# Mutating a minibinder against a Weeksellaceae acyl-CoA hydrolase

Target, an acyl-CoA hydrolase from Weeksellaceae (possibly a single domain of it): MNHVSFNHPIPEGGIVVLEAKVSRAFSTSMEIYVDVWLDDPIANKKIHTNEGIYTFVAVDEYNKPVPIPQMEPETDLEKERYAAAFRRRELSLILSGRMKPKDSVELKKLFQD

Starting binder, 63 residues: DDTVTIIIFINELPDRVDVTVYINRPLTAEDLEAFIDLALYLAVKYSLERGIKTVKETIYVIN

The predicted pose of the binder on its target:
């Protein structure tokens, strides 16, 4: 963990709040569901700005991908996001040319029993 | 004179990692977004190493 201090005091400003939940950890990447708020205590305004889906790749000090710990979904919402993350990853692999559609588990489910 | 101070606190709870960040002056939108992405990545990686699935990151941006 890195921290940085440039020796100076706090002026007034806005507040950005992010809540992130891991949808699914893959071999060296993770998909994260993020919800974002902006709060301006001086203007006394709270703005729910957006939510989004983010993918991060875990890397070492040489910027090489490394394995990350796996996680298991527990709640119904976590299980739902877990399955959706897999579908998004397969689509991404197909679009990048790293997987052929015939090798997709999700596409096979749509066309075969 | 043109110094930016960034202070980061991490508090690990049983089901959530809370990260609090103080930035003592505004950054460009590009720099703020890059910092937010990096801080979020590190916090989530930290949480996964401990079996924790949720991160709450609060950033106080001062102008």
């Amino acid at each position: 963990m890195n921290h940085v201090s440039f020796n100076h005091p706090i002026p007034e400003g806005g507040i950005v709040v992010l809540e992130a939940k891991v949808s699914r950890a893959f071999s060296t990447s993770m998909e994260i569901y993020v919800d974002v708020w902006l709060d301006d205590p001086i203007a006394n305004k709270k703005i729910h700005t957006n939510e989004g889906i983010y993918t991060f790749v875990a890397v070492d000090e040489y910027n090489k991908p490394v394995p990350i710990p796996q996680m298991e979904p527990e709640t119904d919402l976590e299980k739902e996001r877990y399955a959706a993350a897999f579908r998004r990853r397969e689509l991404s692999l197909i679009l990048s040319g790293r997987m052929k559609p015939k090798d997709s588990v999700e596409l096979k489910k749509l066309f075969q029993d | 004179d043109d110094t930016v101070t960034i202070i980061i606190f991490i508090n690990e709870l049983p089901d959530r990692v809370d990260v609090t960040v103080y930035i003592n002056r505004p950054l460009t939108a590009e720099d703020l977004e890059a910092f937010i992405d990096l801080a979020l990545y590190l916090a989530v990686k930290y949480s996964l190493e401990r079996g924790i699935k949720t991160v709450k990151e609060t950033i106080y941006v001062i102008n």

The site lay along the edge of a target β-sheet. In the starting model, binder strand 3 paired with that edge, its V55, E57 and I59 making backbone hydrogen bonds to target A20, L18 and V16. Binder helix 1 covered the neighbouring hydrophobic face, including target V22, M30, I32, V34 and F56, and binder K53 reached toward target M71, E72 and E78.

All structures and effects on binding described here came from computation, not experiment. Each variant was built on, and compared with, the best design up to that point, called the working design. Mutations always refer to the binder.

## L48F

L48F was predicted to be harmful. The leucine, on helix 1, had rested against target V22 and M30. The variant could not be placed reliably on the target, so its contacts were unknown, but a rigid aromatic ring may have fitted this spot less well than a branched aliphatic chain.

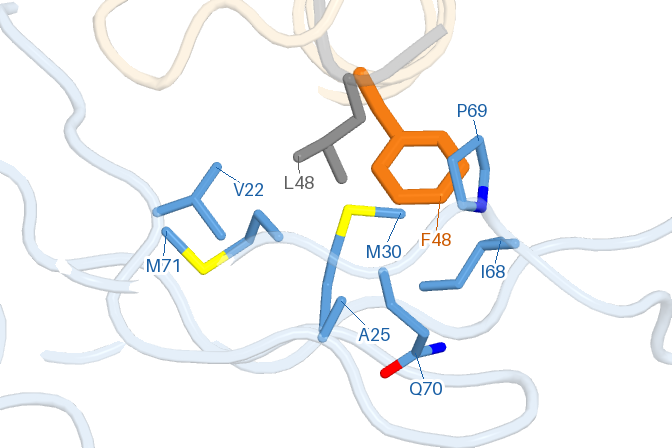
L48F laid onto the earlier design's pose near target V22, M30 and I68, with the old side chain gray, the new one orange and target residues blue. Each close-up shows one of several predicted models, with close polar atoms joined by dashes; only those that persist from model to model count as bonds in the text.

## V44I, K56E and E57L

Together, V44I, K56E and E57L were predicted to be harmless, although the variant's pose was uncertain. Beforehand, V44 on helix 1 had touched target I32, while on strand 3, K56 lay against target V17 and E57 paired with target L18. Such pairing uses backbone atoms and could survive a change of side chain. With no computed gain, the mutations were not kept.

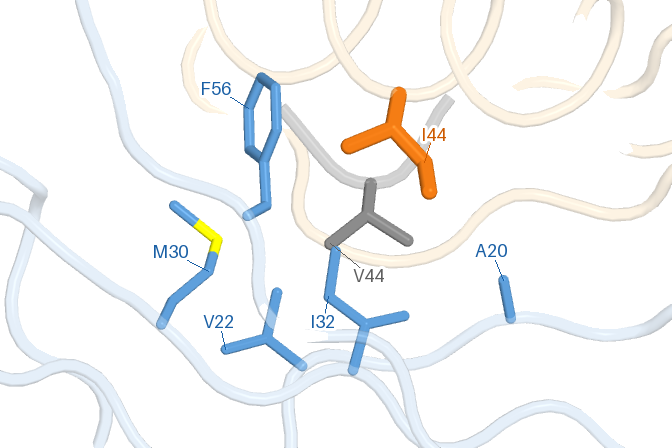
V44I beside target V22, M30, I32 and F56.

## N24D, K53A and I59V

Computed binding went down with N24D, K53A and I59V. Loop residue N24 had made no lasting contact, and I59 had paired with target V16. K53, in the loop before strand 3, had bonded to the backbone of target V22 and E72, lain against M71 and formed a salt bridge with E78. Alanine lacks the reach and charge for most of this, making K53A a plausible cause, but it was not isolated and no dependable pose emerged.

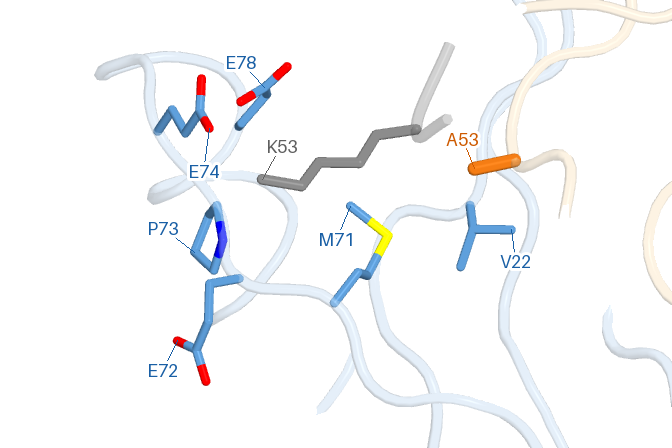
K53A with target V22, M71, E72 and E78.

## F9I

F9I raised computed binding greatly and gave a new working design. Neither side chain at this strand 1 position made steady contact with the target, yet the pose shifted. Binder P26 met target P9, and binder L27 gained both packing and a backbone hydrogen bond with target I10. Meanwhile binder Y41 left target F56, A58 and V59. The effect was presumably indirect: the smaller, β-branched isoleucine may have altered the binder's internal packing and thus how it sat on the target.

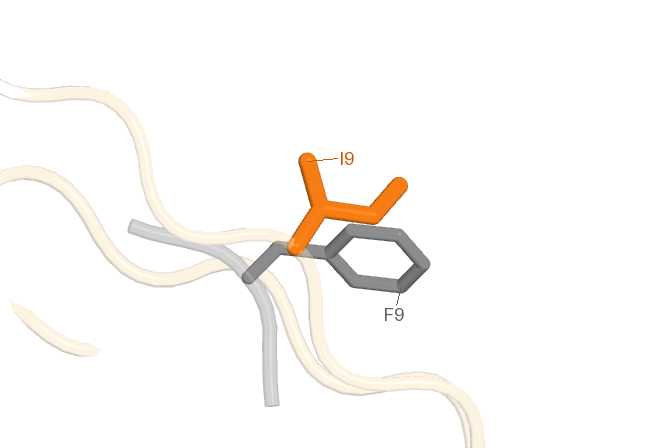
F9I, with no target residue near enough to be drawn.

## L27Q, S47Q and E57R

The combination of L27Q, S47Q and E57R was predicted to be very harmful. Loop residue L27 had nestled against target I10 and V16, S47 on helix 1 against target M71, and E57 against target L18. All these partners are nonpolar, so glutamine and arginine may have suited them poorly. Without a trustworthy pose, the loss could not be traced to one mutation.

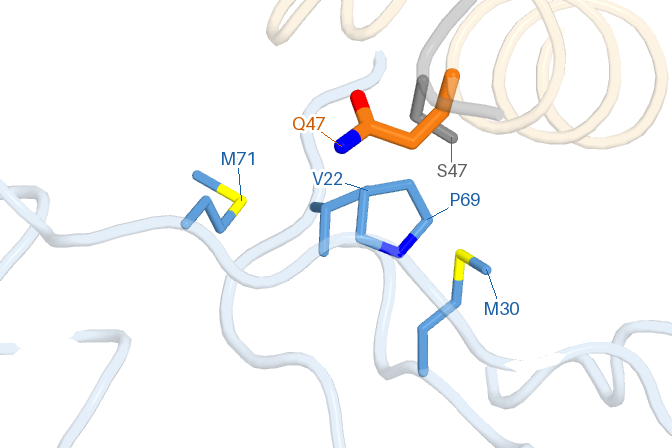
S47Q among target V22, M30, P69 and M71.

## P26L

With P26L, computed binding fell sharply. The proline had lain against target P9, and the variant had no well-defined pose. Because proline restricts the backbone, it may have held this loop in a shape that presented the adjacent binder L27 to target I10, which leucine might not do.

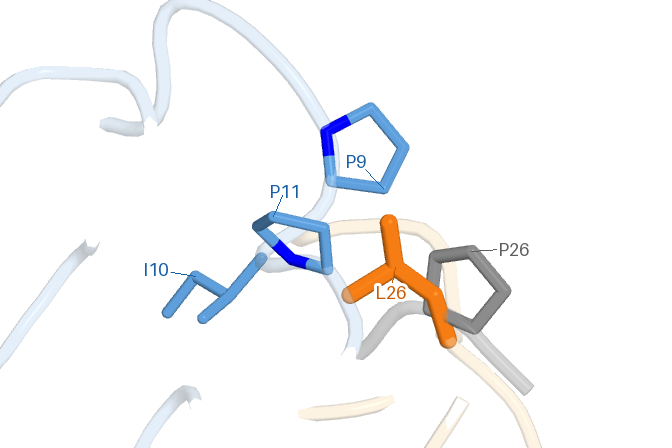
P26L laid onto the earlier design's pose beside target P9, I10 and P11.

## A29K, I36T and K53R

A29K, I36T and K53R were jointly predicted to be helpful, and all three entered the working design. On helix 1, K29 touched target F6 as the alanine had, while T36 only grazed the surface where isoleucine had pressed on target L18 and E51. R53 kept the lysine's contacts, including the salt bridge to target E78, and added target K21. Elsewhere, binder T58 gained target V17, while binder A43 and S47 drew back from target I32 and M71. Arginine's longer reach might have contributed, but the credit belonged to the set.

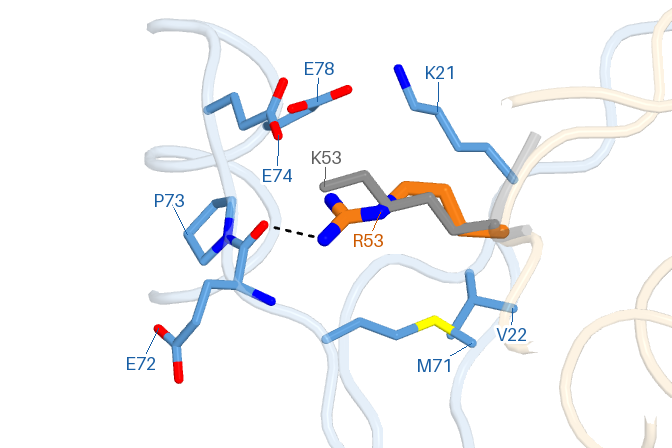
K53R with target K21, V22, M71, E72 and E78.

## K56H

K56H left computed binding about the same and was not adopted. Histidine lay against target V17 just as lysine had, suggesting that this strand 3 position needed some packing surface but no full positive charge.

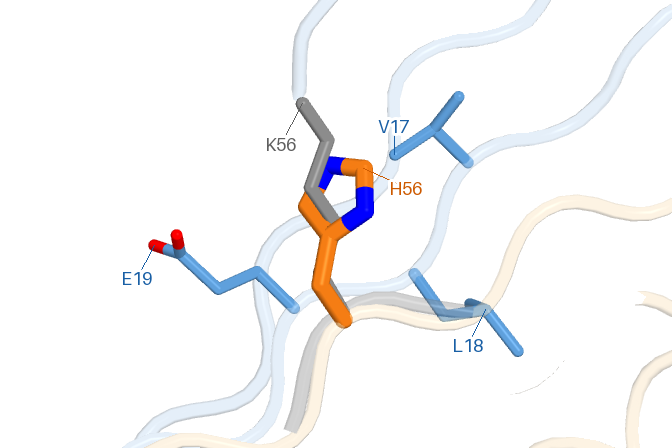
K56H beside target V17, L18 and E19.

## T28N, F35V and K56E

When T28N, F35V and K56E were combined, computed binding dropped steeply, and no reliable pose was found. Loop residue T28 had touched target P9, F35 on helix 1 had only brushed target L18, and K56 had rested on target V17. Since K56E had appeared in a harmless variant of the starting design, suspicion leaned toward the other two. Shrinking F35, for instance, might have left a cavity within the binder.

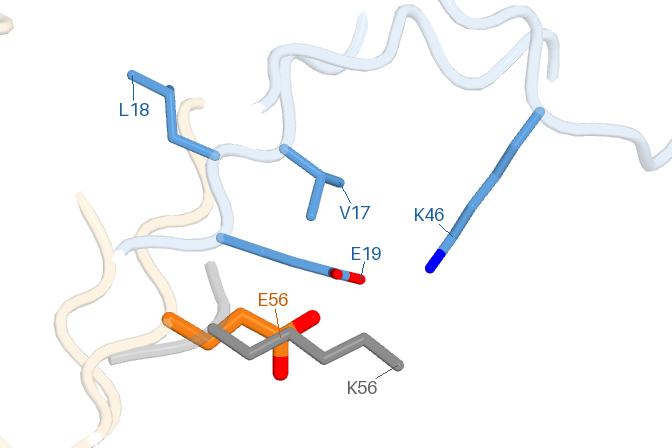
K56E near target V17, E19 and K46.

## L40D

L40D was predicted to be severely harmful. From the middle of helix 1, leucine had covered target I32, V34, Y54 and F56, whereas aspartate reached only Y54 and F56. Binder P26 and T28 also lost target P9, and binder K29 lost target F6. New contacts from binder T36, A43 and I59 did not compensate. The likely explanation was that a carboxylate had been forced to shed water against a hydrophobic patch that offered no opposite charge.

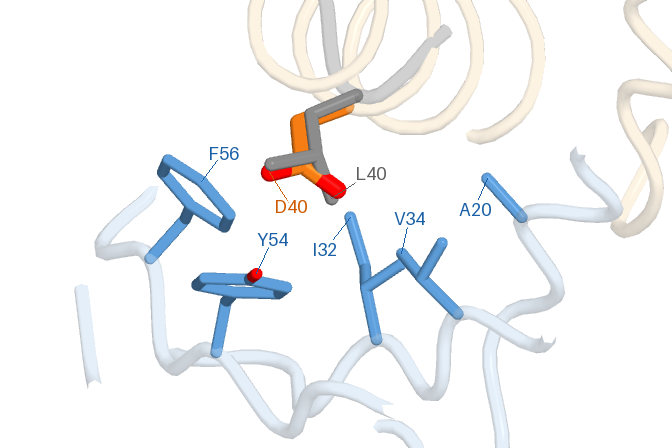
L40D against target I32, V34, Y54 and F56.

## I62K

I62K was predicted to be harmless but brought no gain, so it was set aside. Near the binder's C-terminus, isoleucine had just skimmed target E12, and lysine formed no lasting contact despite its complementary charge. Binder P26 and T28 lost target P9, and binder L27 lost its hydrogen bond to target I10. Those contacts could evidently lapse at little computed cost.

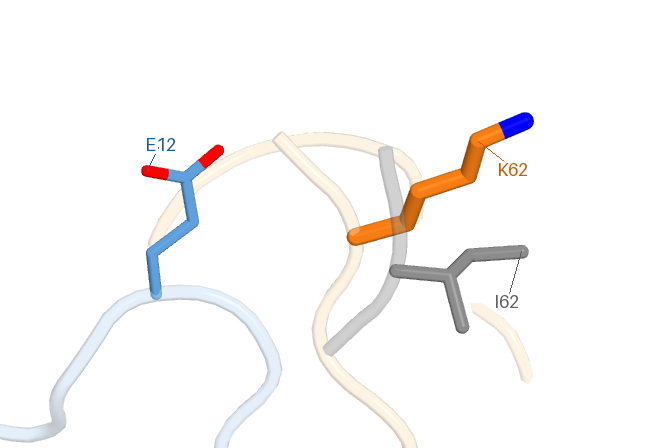
I62K near target E12.

## I62M

For I62M, computed binding hardly moved, and the working design stood. Methionine touched target E12 as lightly as isoleucine had, and binder T36 picked up target V34. Tolerance of both lysine and methionine suggested that position 62 contributed little to the interface.

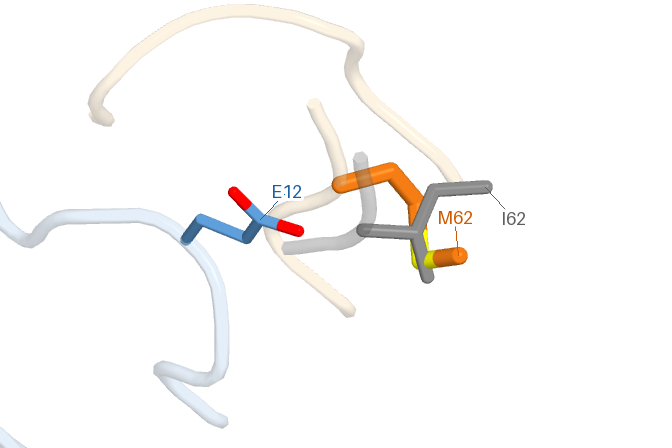
I62M near target E12.

## E33P

E33P sent computed binding far down. The glutamate, on helix 1, had scarcely reached target M1, while proline lay against target H3 and F6. Binder L32 gained target I10 and binder Y41 regained target F56 and A58, but binder P26 and L27 lost target P9 and I10. Proline cannot donate a backbone hydrogen bond, so it may have distorted the helix, at a cost the new contacts could not repay.

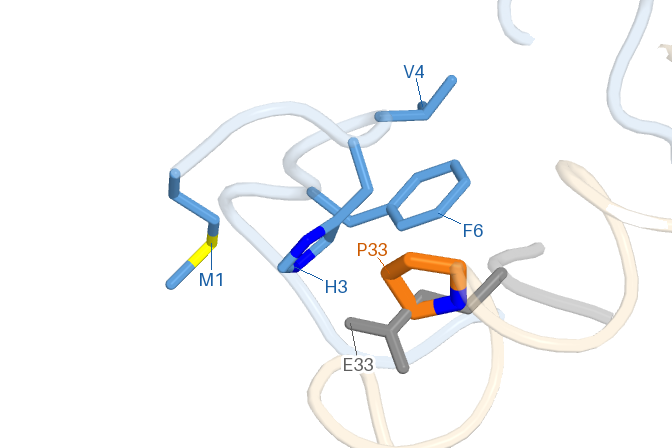
E33P with target M1, H3, V4 and F6.

## L27A, T28E and E57K

The variant carrying L27A, T28E and E57K was predicted to be highly harmful and had no clear pose. Alanine removed most of the side chain that had covered target I10 and V16, glutamate put a charge beside target P9, and lysine reversed the charge next to target L18. Like the earlier variant with L27Q and E57R, it both removed the leucine and made position 57 positive, so these two possible causes could not be separated.

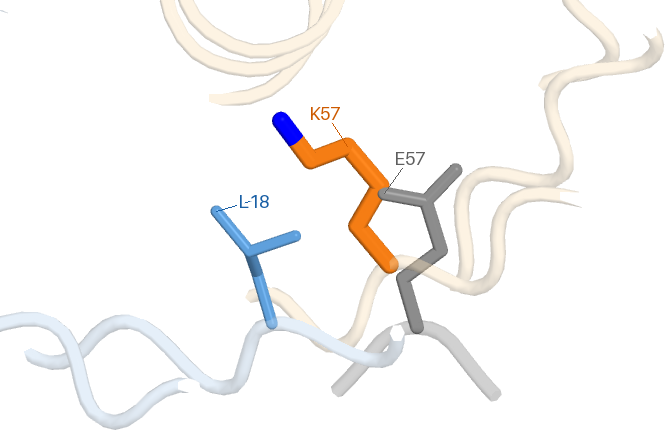
E57K beside target L18.

## T36I, R53Y and I59W

Introducing T36I, R53Y and I59W lowered computed binding greatly and left the pose unresolved. T36I restored the starting residue on helix 1, in place of a threonine with only glancing contacts. Tyrosine could not reproduce the salt bridge from R53 to target E78, and tryptophan was far bulkier than the isoleucine that had lain on target V16. Either of these two changes could have been responsible.

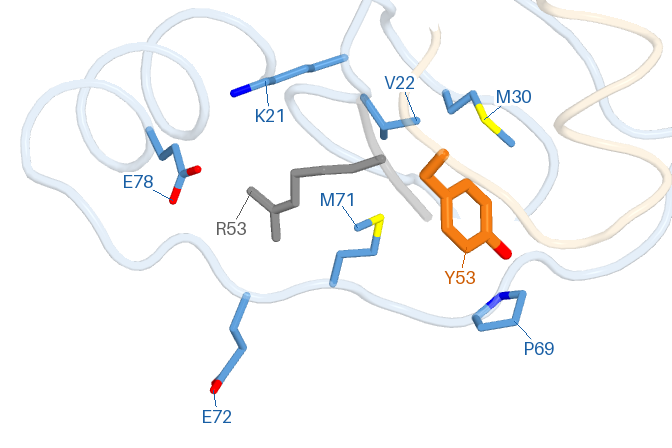
R53Y among target K21, V22, M71, E72 and E78.

## V61Y

V61Y was predicted to be very harmful. At the end of strand 3, valine had tucked against target P11, E12 and G14 while making backbone hydrogen bonds with target G13 and G14. The variant could not be positioned with confidence, but tyrosine was probably too large to let the two backbones approach so closely.

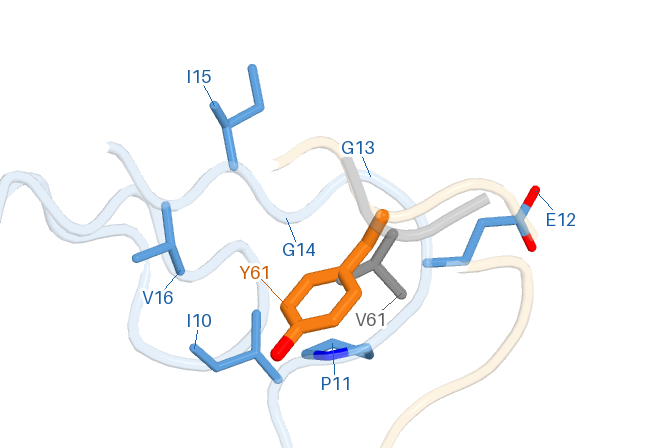
V61Y laid onto the earlier design's pose, with target I10 through V16.

## Y60I

Computed binding was essentially unchanged by Y60I, which was not retained. Tyrosine had rested on target I15, whereas isoleucine merely grazed target G14. The ring's contact therefore seemed dispensable, and this strand 3 position appeared more permissive than its neighbour, binder V61.

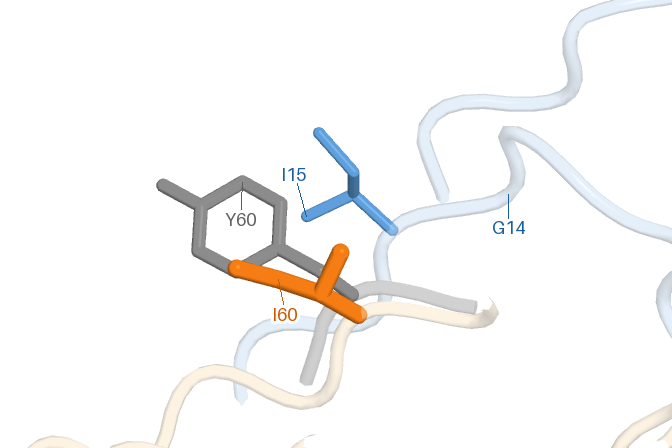
Y60I beside target G14 and I15.

## R53K, V61I and I62T

R53K, V61I and I62T together were predicted to be harmful. K53 kept the hydrogen bonds and salt bridge but lost the packing on target K21 and M71. I61 only brushed target G14 and V16, without valine's backbone bonds to G13 and G14, and T62 made no steady contact. The binder's loop also loosened from target P9 and I10, although binder T36, A43 and S47 gained contacts. Crowding at position 61 would agree with V61Y, but the reversion at position 53 may also have counted.

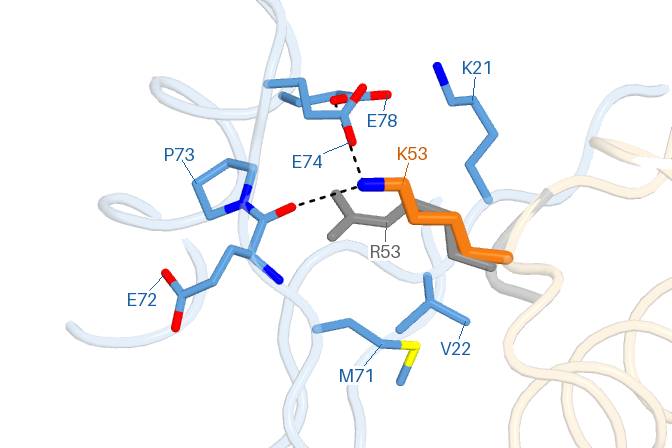
R53K with target K21, V22, M71, E72 and E78.

## S47Y

Computed binding went up with S47Y, and the mutation was carried forward. From helix 1, serine had barely reached target V22, M30, P69 and M71. Tyrosine packed against all four and target A25, and formed a hydrogen bond to the backbone of P69. Binder P26 lost target P9 and binder R53 lost target K21. The ring appeared to fill a vacant hydrophobic recess while its hydroxyl found a polar partner.

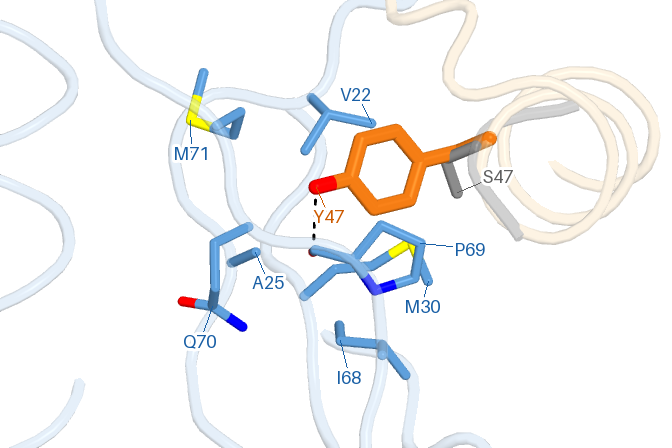
S47Y among target V22, A25, M30, P69 and M71.

## The final design

The best design overall carried F9I, A29K, I36T, S47Y and K53R. Its computed binding was far above that of the starting design, and its interface was modelled with confidence.

Final sequence: DDTVTIIIIINELPDRVDVTVYINRPLTKEDLEAFTDLALYLAVKYYLERGIRTVKETIYVIN

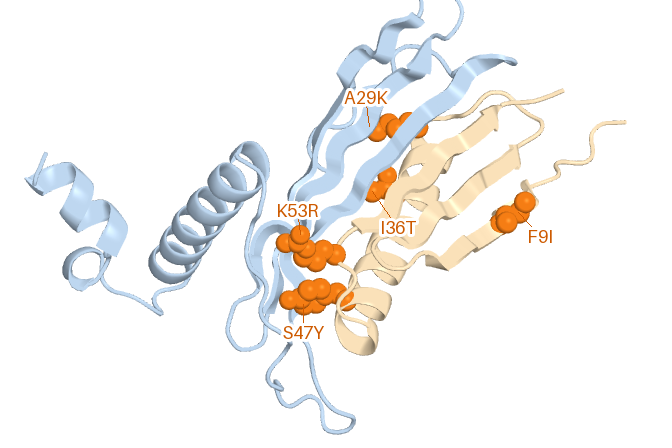
The whole final complex, with the target pale blue, the binder pale orange and the side chains that differ from the start as orange spheres.

## What the target wants from a binder

The predictions favored a strand paired with the target's sheet edge from G13 to A20, through binder positions 55, 57, 59 and 61. Valine suited the close fit at position 61, and both variants with a larger residue there fared worse. Positions 56, 60 and 62 tolerated the single substitutions tried.

On helix 1, the predictions favored hydrophobic side chains matched to the available space: leucine at 40 over target I32, V34, Y54 and F56, leucine at 48 beside target M30, and tyrosine at 47 in the recess lined by target V22, A25, M30, P69 and M71. A long, positive side chain was favored at position 53, near target E72 and E78, as was leucine at 27 against target I10 and V16, although both preferences rested on combined mutations. Away from the interface, isoleucine at position 9 was strongly preferred to phenylalanine.

The changes to avoid, by these predictions, were a negative charge at position 40, phenylalanine at 48, tyrosine at 61, proline within the helix at 33, and replacement of the loop proline at 26 with leucine.